# Interface mutations in a minibinder designed against a poly(A) polymerase

The target is a poly(A) polymerase from Oscillospiraceae, possibly a single domain of the enzyme. Its site is a largely helical surface where hydrophobic side chains lie among charged ones, with loops at one edge.

Target sequence: MKLYHFTVGELAALMERVKGNVALIMEDGVAFAINSKLSQLYALRMLMNQSPDGYLSPELRVEDPKDRELILSYLMQRCSRVSGWAS

Starting binder, 93 residues: NKSEQRLEFLKIILKILLELLKDAEKNDDDDSEDYKKFVKAIKSLIKFLKSVFKILDKSDPKTKKKILSISFKIVDDGIDLIQSAFDKIAKKQ

Here is the predicted structure of the unmutated complex.
């Protein structure tokens, strides 16, 4: 699943809530697991270095359906706040 | 705003480093020189970040932008040192 224009705080908060395996999909197609604090440190550094404006747009492989539902729910809420979809 | 995202990044990195240090202190099974270097790199970066946040509190917006730009690069180098130290530990397995 692709995220768009996230802050570092938003991404970090999502990673604290997920329970199953999550991987960052890199440009070469290699999956980088981000389930540990150390791997999250490396991933955030890598994403920030690739970002010209400091906002993050990672592609994630989320293996647990419950985690996918959690992230999708967050995306709907986020989209509602920005676009006014709640109307 | 790039400065706001850099500040948020530094805050999140400090949080993660503090958690890593707690985990490292719990798992004190390896007294190797490489493990000590890994822990030292984490501690050094934490100390640096705490100093940066103290300076930012005293700084005007123009000075804050410069501090954040320089601090981001130093933190990037610090994460490289942590990664290098950890890679040495992993290769001995």
């Amino acid at each position: 699943m692709k995220l768009y224009h996230f802050t570092v705080g938003e991404l970090a908060a999502l990673m604290e809530r997920v329970k199953g395996n999550v991987a960052l999909i890199m440009e070469d197609g290699v999956a980088f697991a981000i389930n540990s604090k150390l791997s999250q440190l490396y991933a955030l550094r890598m994403l920030m270095n690739q970002s010209p404006d400091g906002y993050l747009s990672p592609e994630l492989r989320v293996e647990d359906p419950k985690d996918r539902e959690l992230i999708l729910s967050y995306l709907m809420q986020r989209c509602s706040r920005v676009s006014g979809w709640a109307s | 705003n790039k400065s706001e995202q850099r500040l948020e990044f530094l805050k999140i990195i400090l949080k993660i480093l503090l958690e890593l240090l707690k985990d490292a202190e719990k798992n004190d099974d390896d007294d190797s020189e490489d493990y000590k270097k890994f822990v030292k790199a984490i501690k050094s970066l934490i100390k640096f970040l705490k100093s940066v946040f103290k300076i930012l509190d005293k700084s005007d917006p123009k000075t804050k932008k410069k501090i954040l730009s320089i601090s981001f690069k130093i933190v990037d180098d610090g994460i490289d040192l942590i990664q290098s130290a950890f890679d040495k530990i992993a290769k001995k397995q």

Binder helices 1 and 3 cover target Leu38, Leu41, Leu44 and Met48, and helix 3 presents two aspartates to target Arg45. All structures and outcomes here are computed predictions, plausible but untested by experiment. Each candidate is made from the running best, initially the starting binder, and compared with it. Mutations are in the binder and carry forward only where stated.

## The central patch and its flanks

Candidate 1 combines p.Phe9Val, p.Phe72Gln and p.Asp76His, and ranks far lower. Originally, Phe9 rests on target Val8, Leu44, Arg45 and Met48, Phe72 meets Met48, and Asp76 bonds to Arg45 and Asn49. The mutant cannot be placed reliably, so its contacts are unknown. Lost central packing is a possible cause.

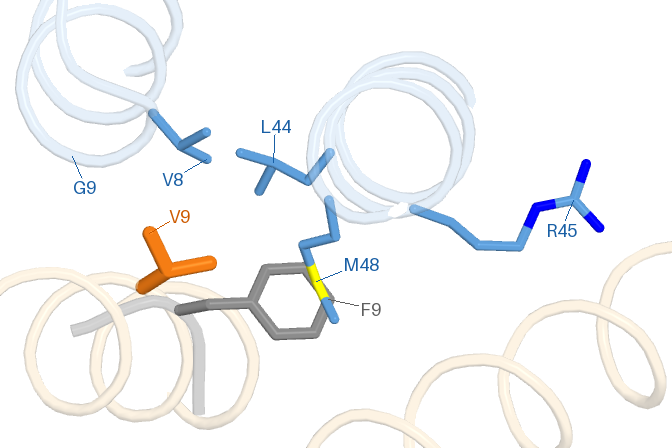
The mutation p.Phe9Val, old side chain gray and new orange, with target Val8, Leu44, Arg45 and Met48 in blue. In every panel, a dashed line is a polar contact in that particular model; the text goes by what most predictions agree on, which may be fewer bonds.

Candidate 2, with p.Ile79Ser, p.Asp80Ser and p.Phe86Val, ranks much worse. The serines give up the packing of Ile79 against target Leu41 and Arg45 and the salt bridge from Asp80 to Arg45, while Val86 still reaches target Leu38. Serine is probably too small to cover this surface.

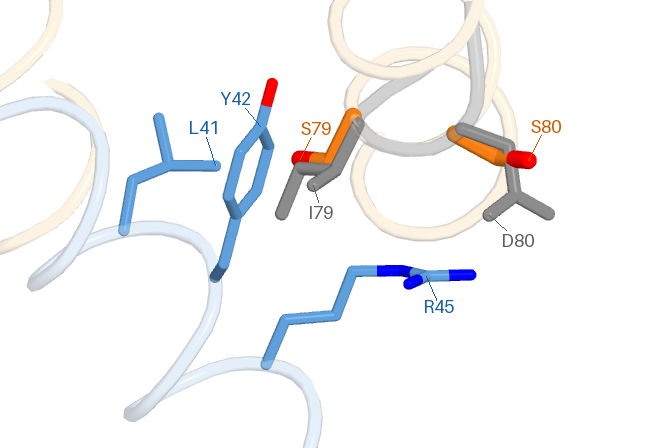
The mutations p.Ile79Ser and p.Asp80Ser beside target Leu41, Tyr42 and Arg45.

With p.Gln5Lys, p.Phe9Leu and p.Ile16Met, candidate 3 ranks far below the running best. Besides the central ring, it replaces Gln5, which hydrogen-bonds to target Tyr55, and Ile16, which lies against target Lys37 and Leu41. No dependable arrangement emerges, and the three effects cannot be separated.

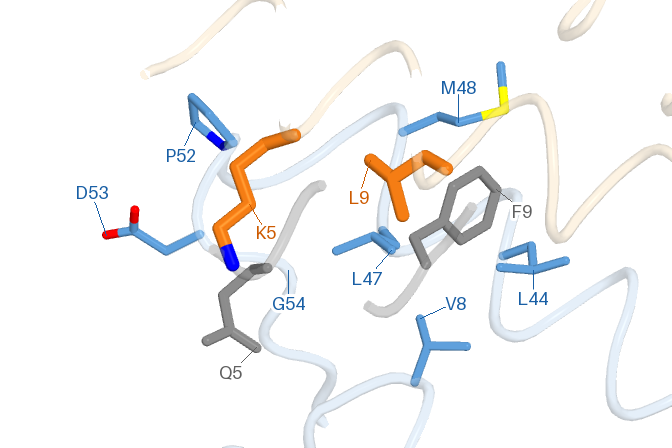
The mutations p.Phe9Leu and p.Gln5Lys with target Val8, Leu44, Met48 and Asp53.

Candidate 4 carries p.Asn1Gln and p.Glu8Asp and ranks lower. Glu8 hydrogen-bonds to target Thr7 and the Gly9 backbone, whereas the shorter aspartate here only grazes Val8. Binder position 1 loses a marginal contact, and packing shifts along helix 1, so either mutation could be responsible.

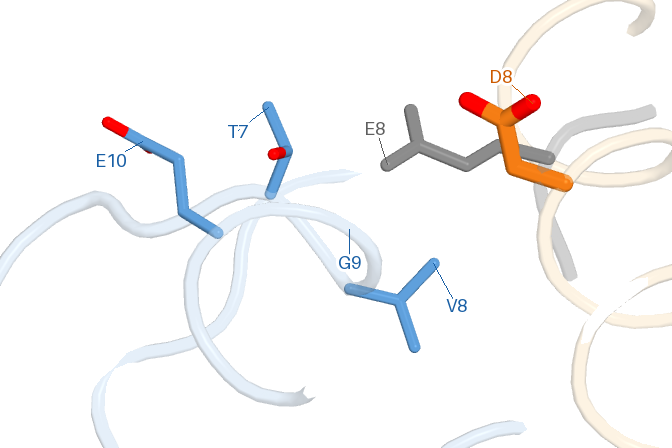
The mutation p.Glu8Asp near target Thr7, Val8, Gly9 and Glu10.

Candidate 5 introduces p.Phe9Tyr and p.Gln83Leu and ranks higher, becoming the running best. Tyrosine keeps every packing partner of the phenylalanine. Leu83 retains the glutamine's contact with target Tyr42 and adds Leu38, suggesting that a nonpolar side chain suits this spot, although neither mutation is tested alone.

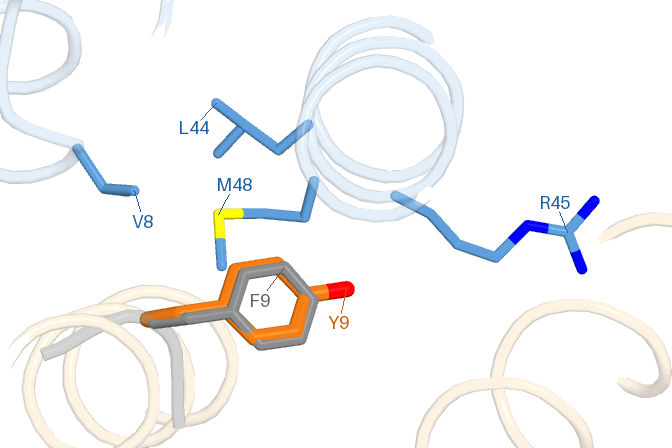
The mutation p.Phe9Tyr among target Val8, Leu44, Arg45 and Met48.

Candidate 6 adds p.Lys2Leu and p.Ile12Val and ranks better, so both carry forward. Leu2 leans against target Asp53, replacing the lysine's hydrogen bond to the Pro52 backbone. Val12 keeps target Val8 and Ala12 but loses Gly9. These small shifts do not clearly explain the gain.

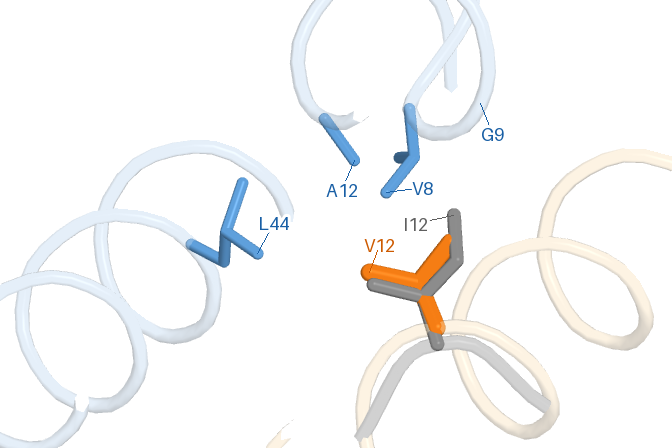
The mutation p.Ile12Val facing target Val8, Gly9, Ala12 and Leu44.

## The surface around target Leu38 and Leu41

In candidate 7, p.Val12Leu, p.Ile82Met and p.Phe86Asp together rank worse. Leu12 gains target Leu44 and Met82 reaches target Leu41, but Asp86 abandons the contact that Phe86 makes with target Leu38. Replacing hydrophobic cover with a charge may outweigh the added packing.

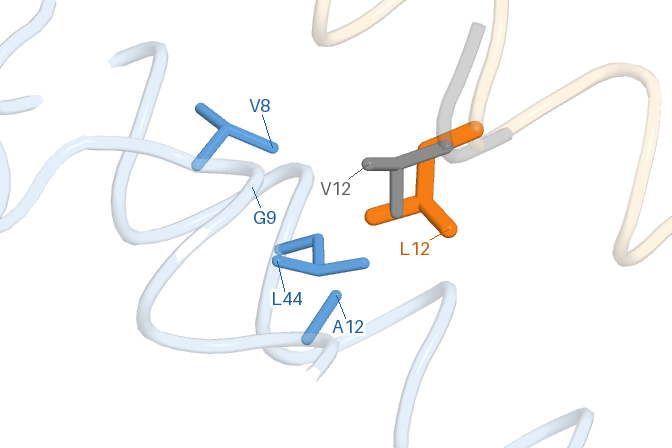
The mutation p.Val12Leu facing target Val8, Gly9, Ala12 and Leu44.

Candidate 8 brings p.Ile79Ala, p.Ile82Tyr and p.Phe86Met, and ranks much lower. Ala79 loses target Leu41 and only brushes Arg45, Tyr82 finds no stable partner, and Met86 preserves contact with target Leu38. As in candidate 2, shrinking position 79 plausibly leaves a gap in the interface.

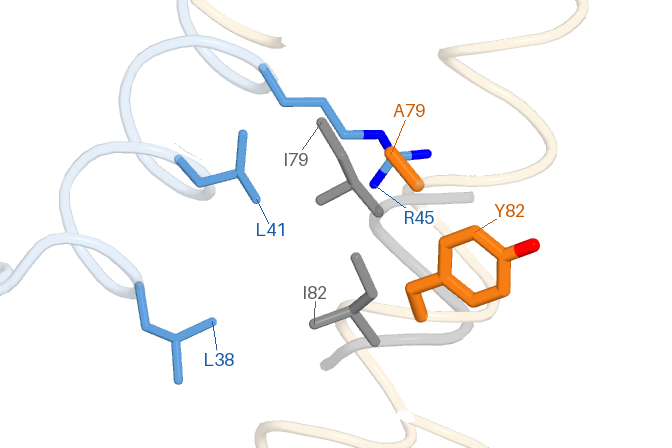
The mutations p.Ile79Ala and p.Ile82Tyr with target Leu38, Leu41 and Arg45.

Candidate 9, with p.Ile16Leu and p.Asp76Asn, ranks about level and is not retained. Leu16 keeps target Leu41 and trades Lys37 for Gln40. Asn76 still lies against target Arg45 but lacks the aspartate's salt bridge and its hydrogen bonds to Arg45 and Asn49, which therefore seem dispensable in this combination.

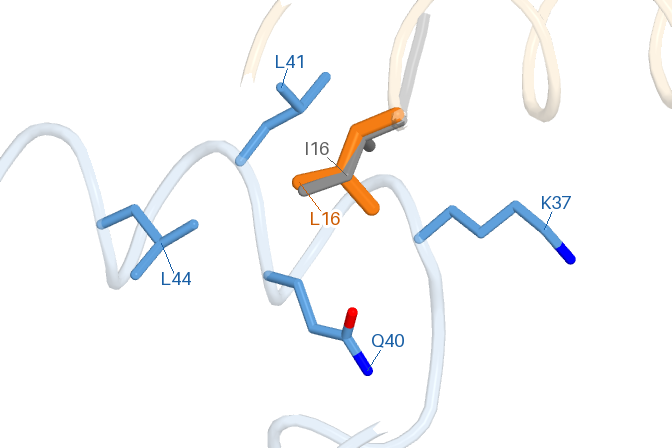
The mutation p.Ile16Leu beside target Lys37, Gln40, Leu41 and Leu44.

Pairing p.Glu8Asp with p.Leu83Tyr leaves candidate 10 essentially unchanged in rank, and the running best stands. Where Glu8 rests on target Gly9, Asp8 hydrogen-bonds to the backbone of Val8 and Gly9. Tyr83 adds target Phe32 to Leu38 and Tyr42. Extra contacts evidently do not guarantee a higher rank.

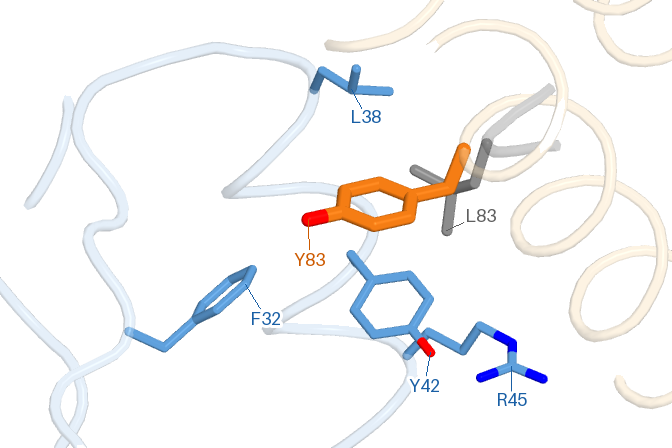
The mutation p.Leu83Tyr with target Phe32, Leu38, Tyr42 and Arg45.

## Target Arg45 and the surrounding packing

Candidate 11 combines p.Glu19Asp, p.Asp76Ser and p.Asp80Glu, and ranks far worse. Asp19 gains a salt bridge to target Lys37, and Glu80 maintains one to target Arg45. Ser76 hydrogen-bonds to that arginine but loses the aspartate's packing, salt bridge and link to Asn49. Given the tolerated asparagine, lost packing seems a likelier cause than lost charge.

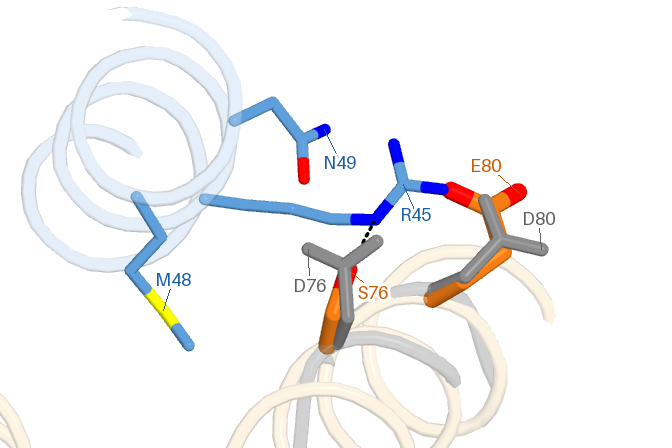
The mutations p.Asp76Ser and p.Asp80Glu near target Arg45, Met48 and Asn49.

With p.Leu2Lys and p.Asp76Leu, candidate 12 ranks much lower. Position 2 still touches target Asp53. Leu76 exchanges the aspartate's polar bonds for packing alone, against target Arg45 and Met48, while binder Tyr9 loses Arg45 and binder Ile13 loses Leu41. A nonpolar group at position 76 may unsettle the surrounding fit.

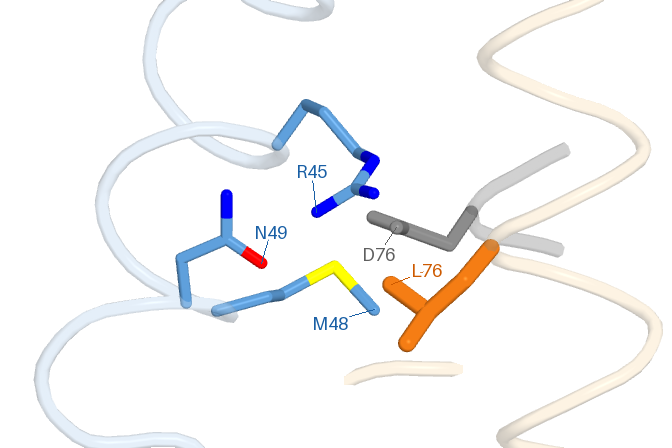
The mutation p.Asp76Leu near target Arg45, Met48 and Asn49.

Candidate 13 carries p.Ile13Ala and p.Leu20Phe and ranks far lower. Ile13 covers target Leu41 and Leu44, whereas alanine scarcely reaches Leu41. Phe20 keeps target Lys37 and gains Leu38, which binder Leu83 loses. A cavity at position 13, crowding by the new ring, or both could account for this.

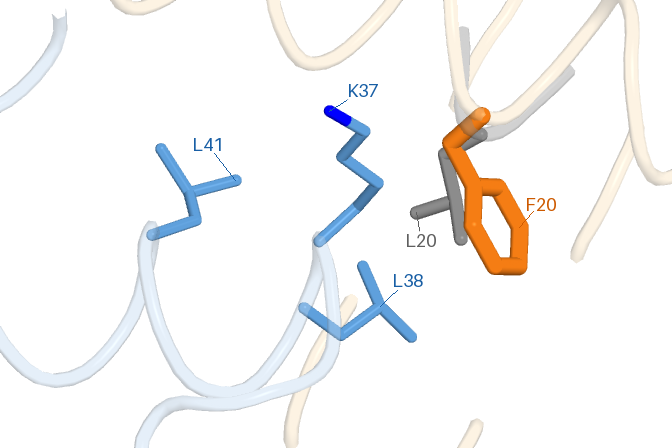
The mutation p.Leu20Phe beside target Lys37, Leu38 and Leu41.

Candidate 14, bearing p.Asn1Gln and p.Ile82Tyr, ranks worse. Position 1 remains peripheral, and position 82 loses only a faint contact with target Leu38, so direct contacts explain little. The effect may be indirect, since binder Ile13 and Leu83 lose target Leu41 and Leu38, respectively.

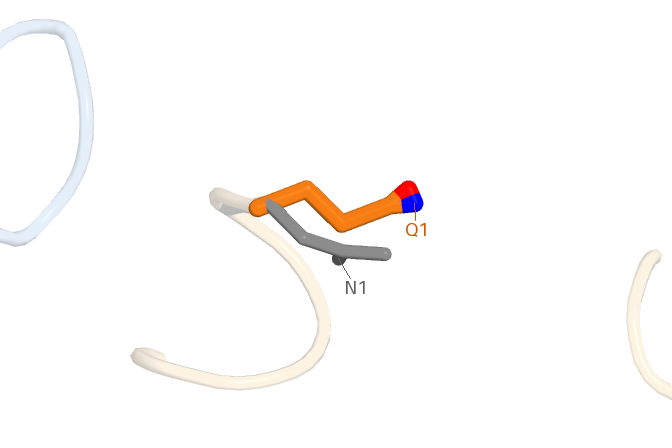
The mutation p.Asn1Gln, with no target residue near enough to draw.

In candidate 15, p.Asp76Ala and p.Leu83Val rank far below the running best. Ala76 keeps packing and a backbone hydrogen bond with target Arg45, but loses the salt bridge and the bond to Asn49. Val83 here holds target Tyr42 without Leu38. Alanine, like serine, may be too small for position 76, though valine could contribute.

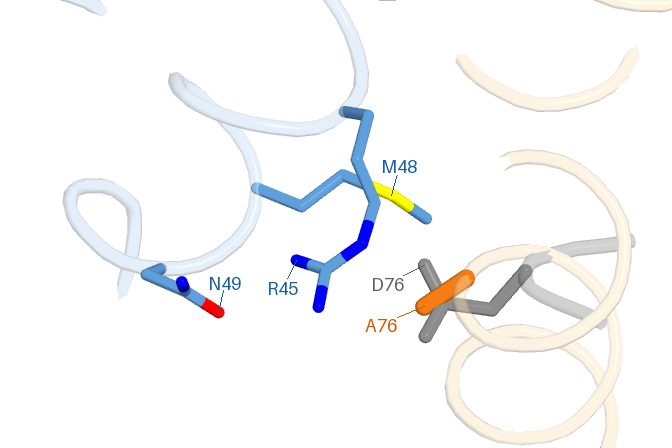
The mutation p.Asp76Ala near target Arg45, Met48 and Asn49.

## The contact faces of binder helices 1 and 3

Candidate 16 combines p.Tyr9Pro, p.Val12Ile and p.Phe38Leu, and ranks much worse. No reliable binding geometry is predicted. Proline removes the central ring and tends to disrupt helices, making it the likeliest cause. Isoleucine occupies position 12 in the starting binder, and binder Phe38, on helix 2, hardly meets the target.

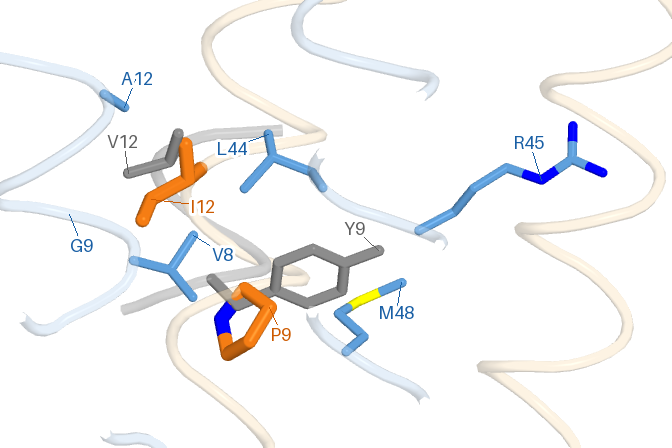
The mutations p.Val12Ile and p.Tyr9Pro with target Val8, Ala12, Leu44, Arg45 and Met48.

With p.Gln5Thr, p.Ile13Ala and p.Ile82Val, candidate 17 ranks lower. Thr5 preserves contact with target Gly54 and Tyr55 and adds a hydrogen bond to the Asp53 backbone, while position 82 stays marginal. Ala13 again withdraws from target Leu41 and Leu44, which is probably the main cost.

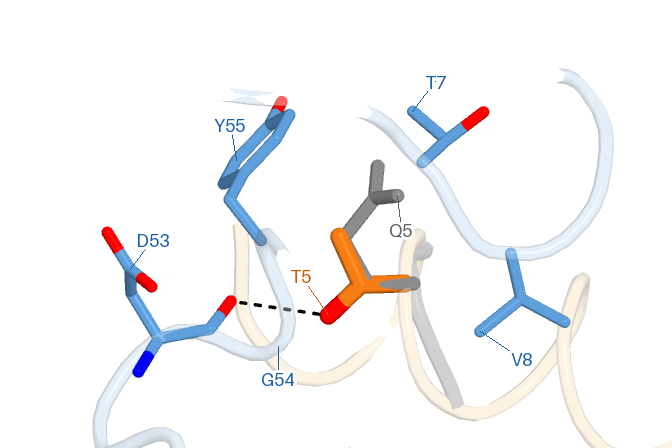
The mutation p.Gln5Thr beside target Asp53, Gly54 and Tyr55.

Candidate 18 introduces p.Phe72Gln, p.Asp80Leu and p.Leu83Val and ranks higher, so all three enter the running best. Leu80 replaces a salt bridge to target Arg45 with packing against Tyr42 and Arg45. Val83 here keeps both target Leu38 and Tyr42, while Gln72 largely releases target Met48. The new nonpolar contact may drive the gain, but it is not isolated. Gln72 and Val83 also occur in much lower-ranked candidates, showing why a mutation cannot be judged from one combination.

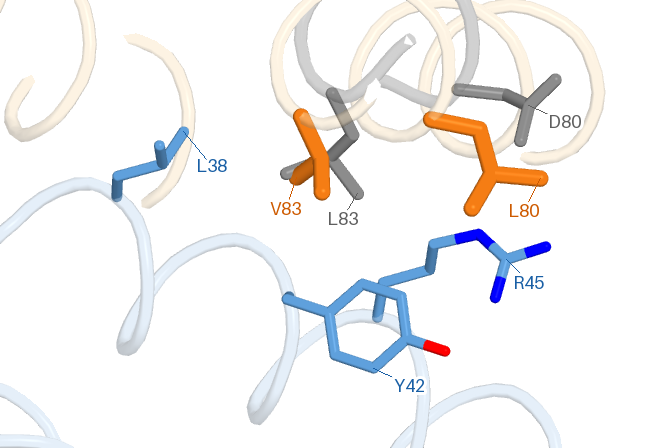
The mutations p.Leu83Val and p.Asp80Leu with target Leu38, Tyr42 and Arg45.

Candidate 19, with p.Gln5Ala, p.Asp23Glu and p.Asp57Ala, ranks about the same and is not adopted. Ala5 keeps target Gly54 but loses Tyr55, and binder Glu8 loses its hydrogen bond to target Thr7. Positions 23 and 57 have little or no contact before or after. These hydrogen bonds at the rim appear to matter little here.

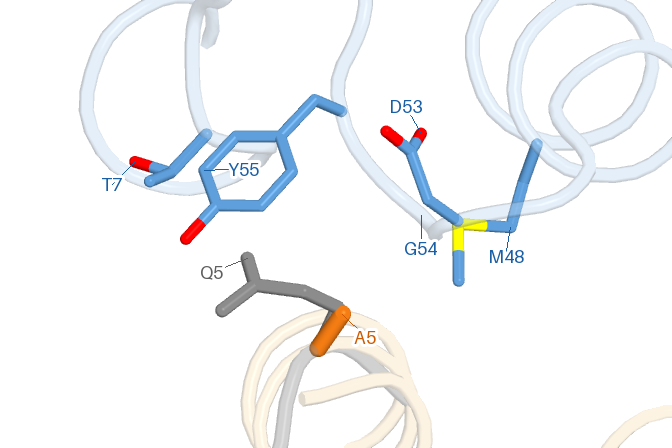
The mutation p.Gln5Ala near target Thr7, Asp53, Gly54 and Tyr55.

## The interface as a whole

Candidate 18 is the overall best and ranks far higher than the starting binder. It carries p.Lys2Leu, p.Phe9Tyr, p.Ile12Val, p.Phe72Gln, p.Asp80Leu and p.Gln83Val.

Final sequence: NLSEQRLEYLKVILKILLELLKDAEKNDDDDSEDYKKFVKAIKSLIKFLKSVFKILDKSDPKTKKKILSISQKIVDDGILLIVSAFDKIAKKQ

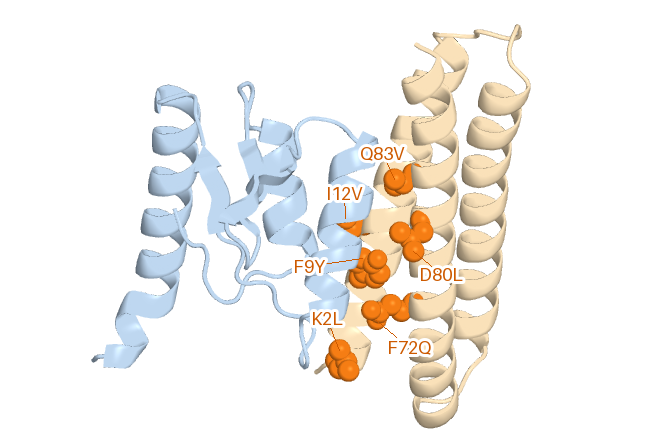
The final complex, with the target pale blue, the binder pale orange and side chains that differ from the start as orange spheres.

Because every candidate carries several mutations, preferences at single positions are inferences. On binder helix 1, the predictions favor an aromatic residue at position 9, over target Val8, Leu44, Arg45 and Met48, and sizeable aliphatic residues at 13 and 16, over target Leu41. Leu2 and Val12 are favored as a pair.

On helix 3, they favor isoleucine at 79, leucine at 80, valine or leucine at 83 and phenylalanine at 86, together covering target Leu38, Leu41, Tyr42 and Arg45. That arginine appears to serve as a packing surface at least as much as a charge partner. Beside it, binder position 76 suits the size and polarity of aspartate or asparagine.

The predictions disfavor losing the ring at 9, shrinking 13 or 79, placing a negative charge at 86, and putting serine, alanine, leucine or histidine at 76. Every candidate that replaces Ile82 also ranks lower, although that residue hardly contacts the target. Added polar bonds at the rim do not appear to compensate for lost packing at the centre.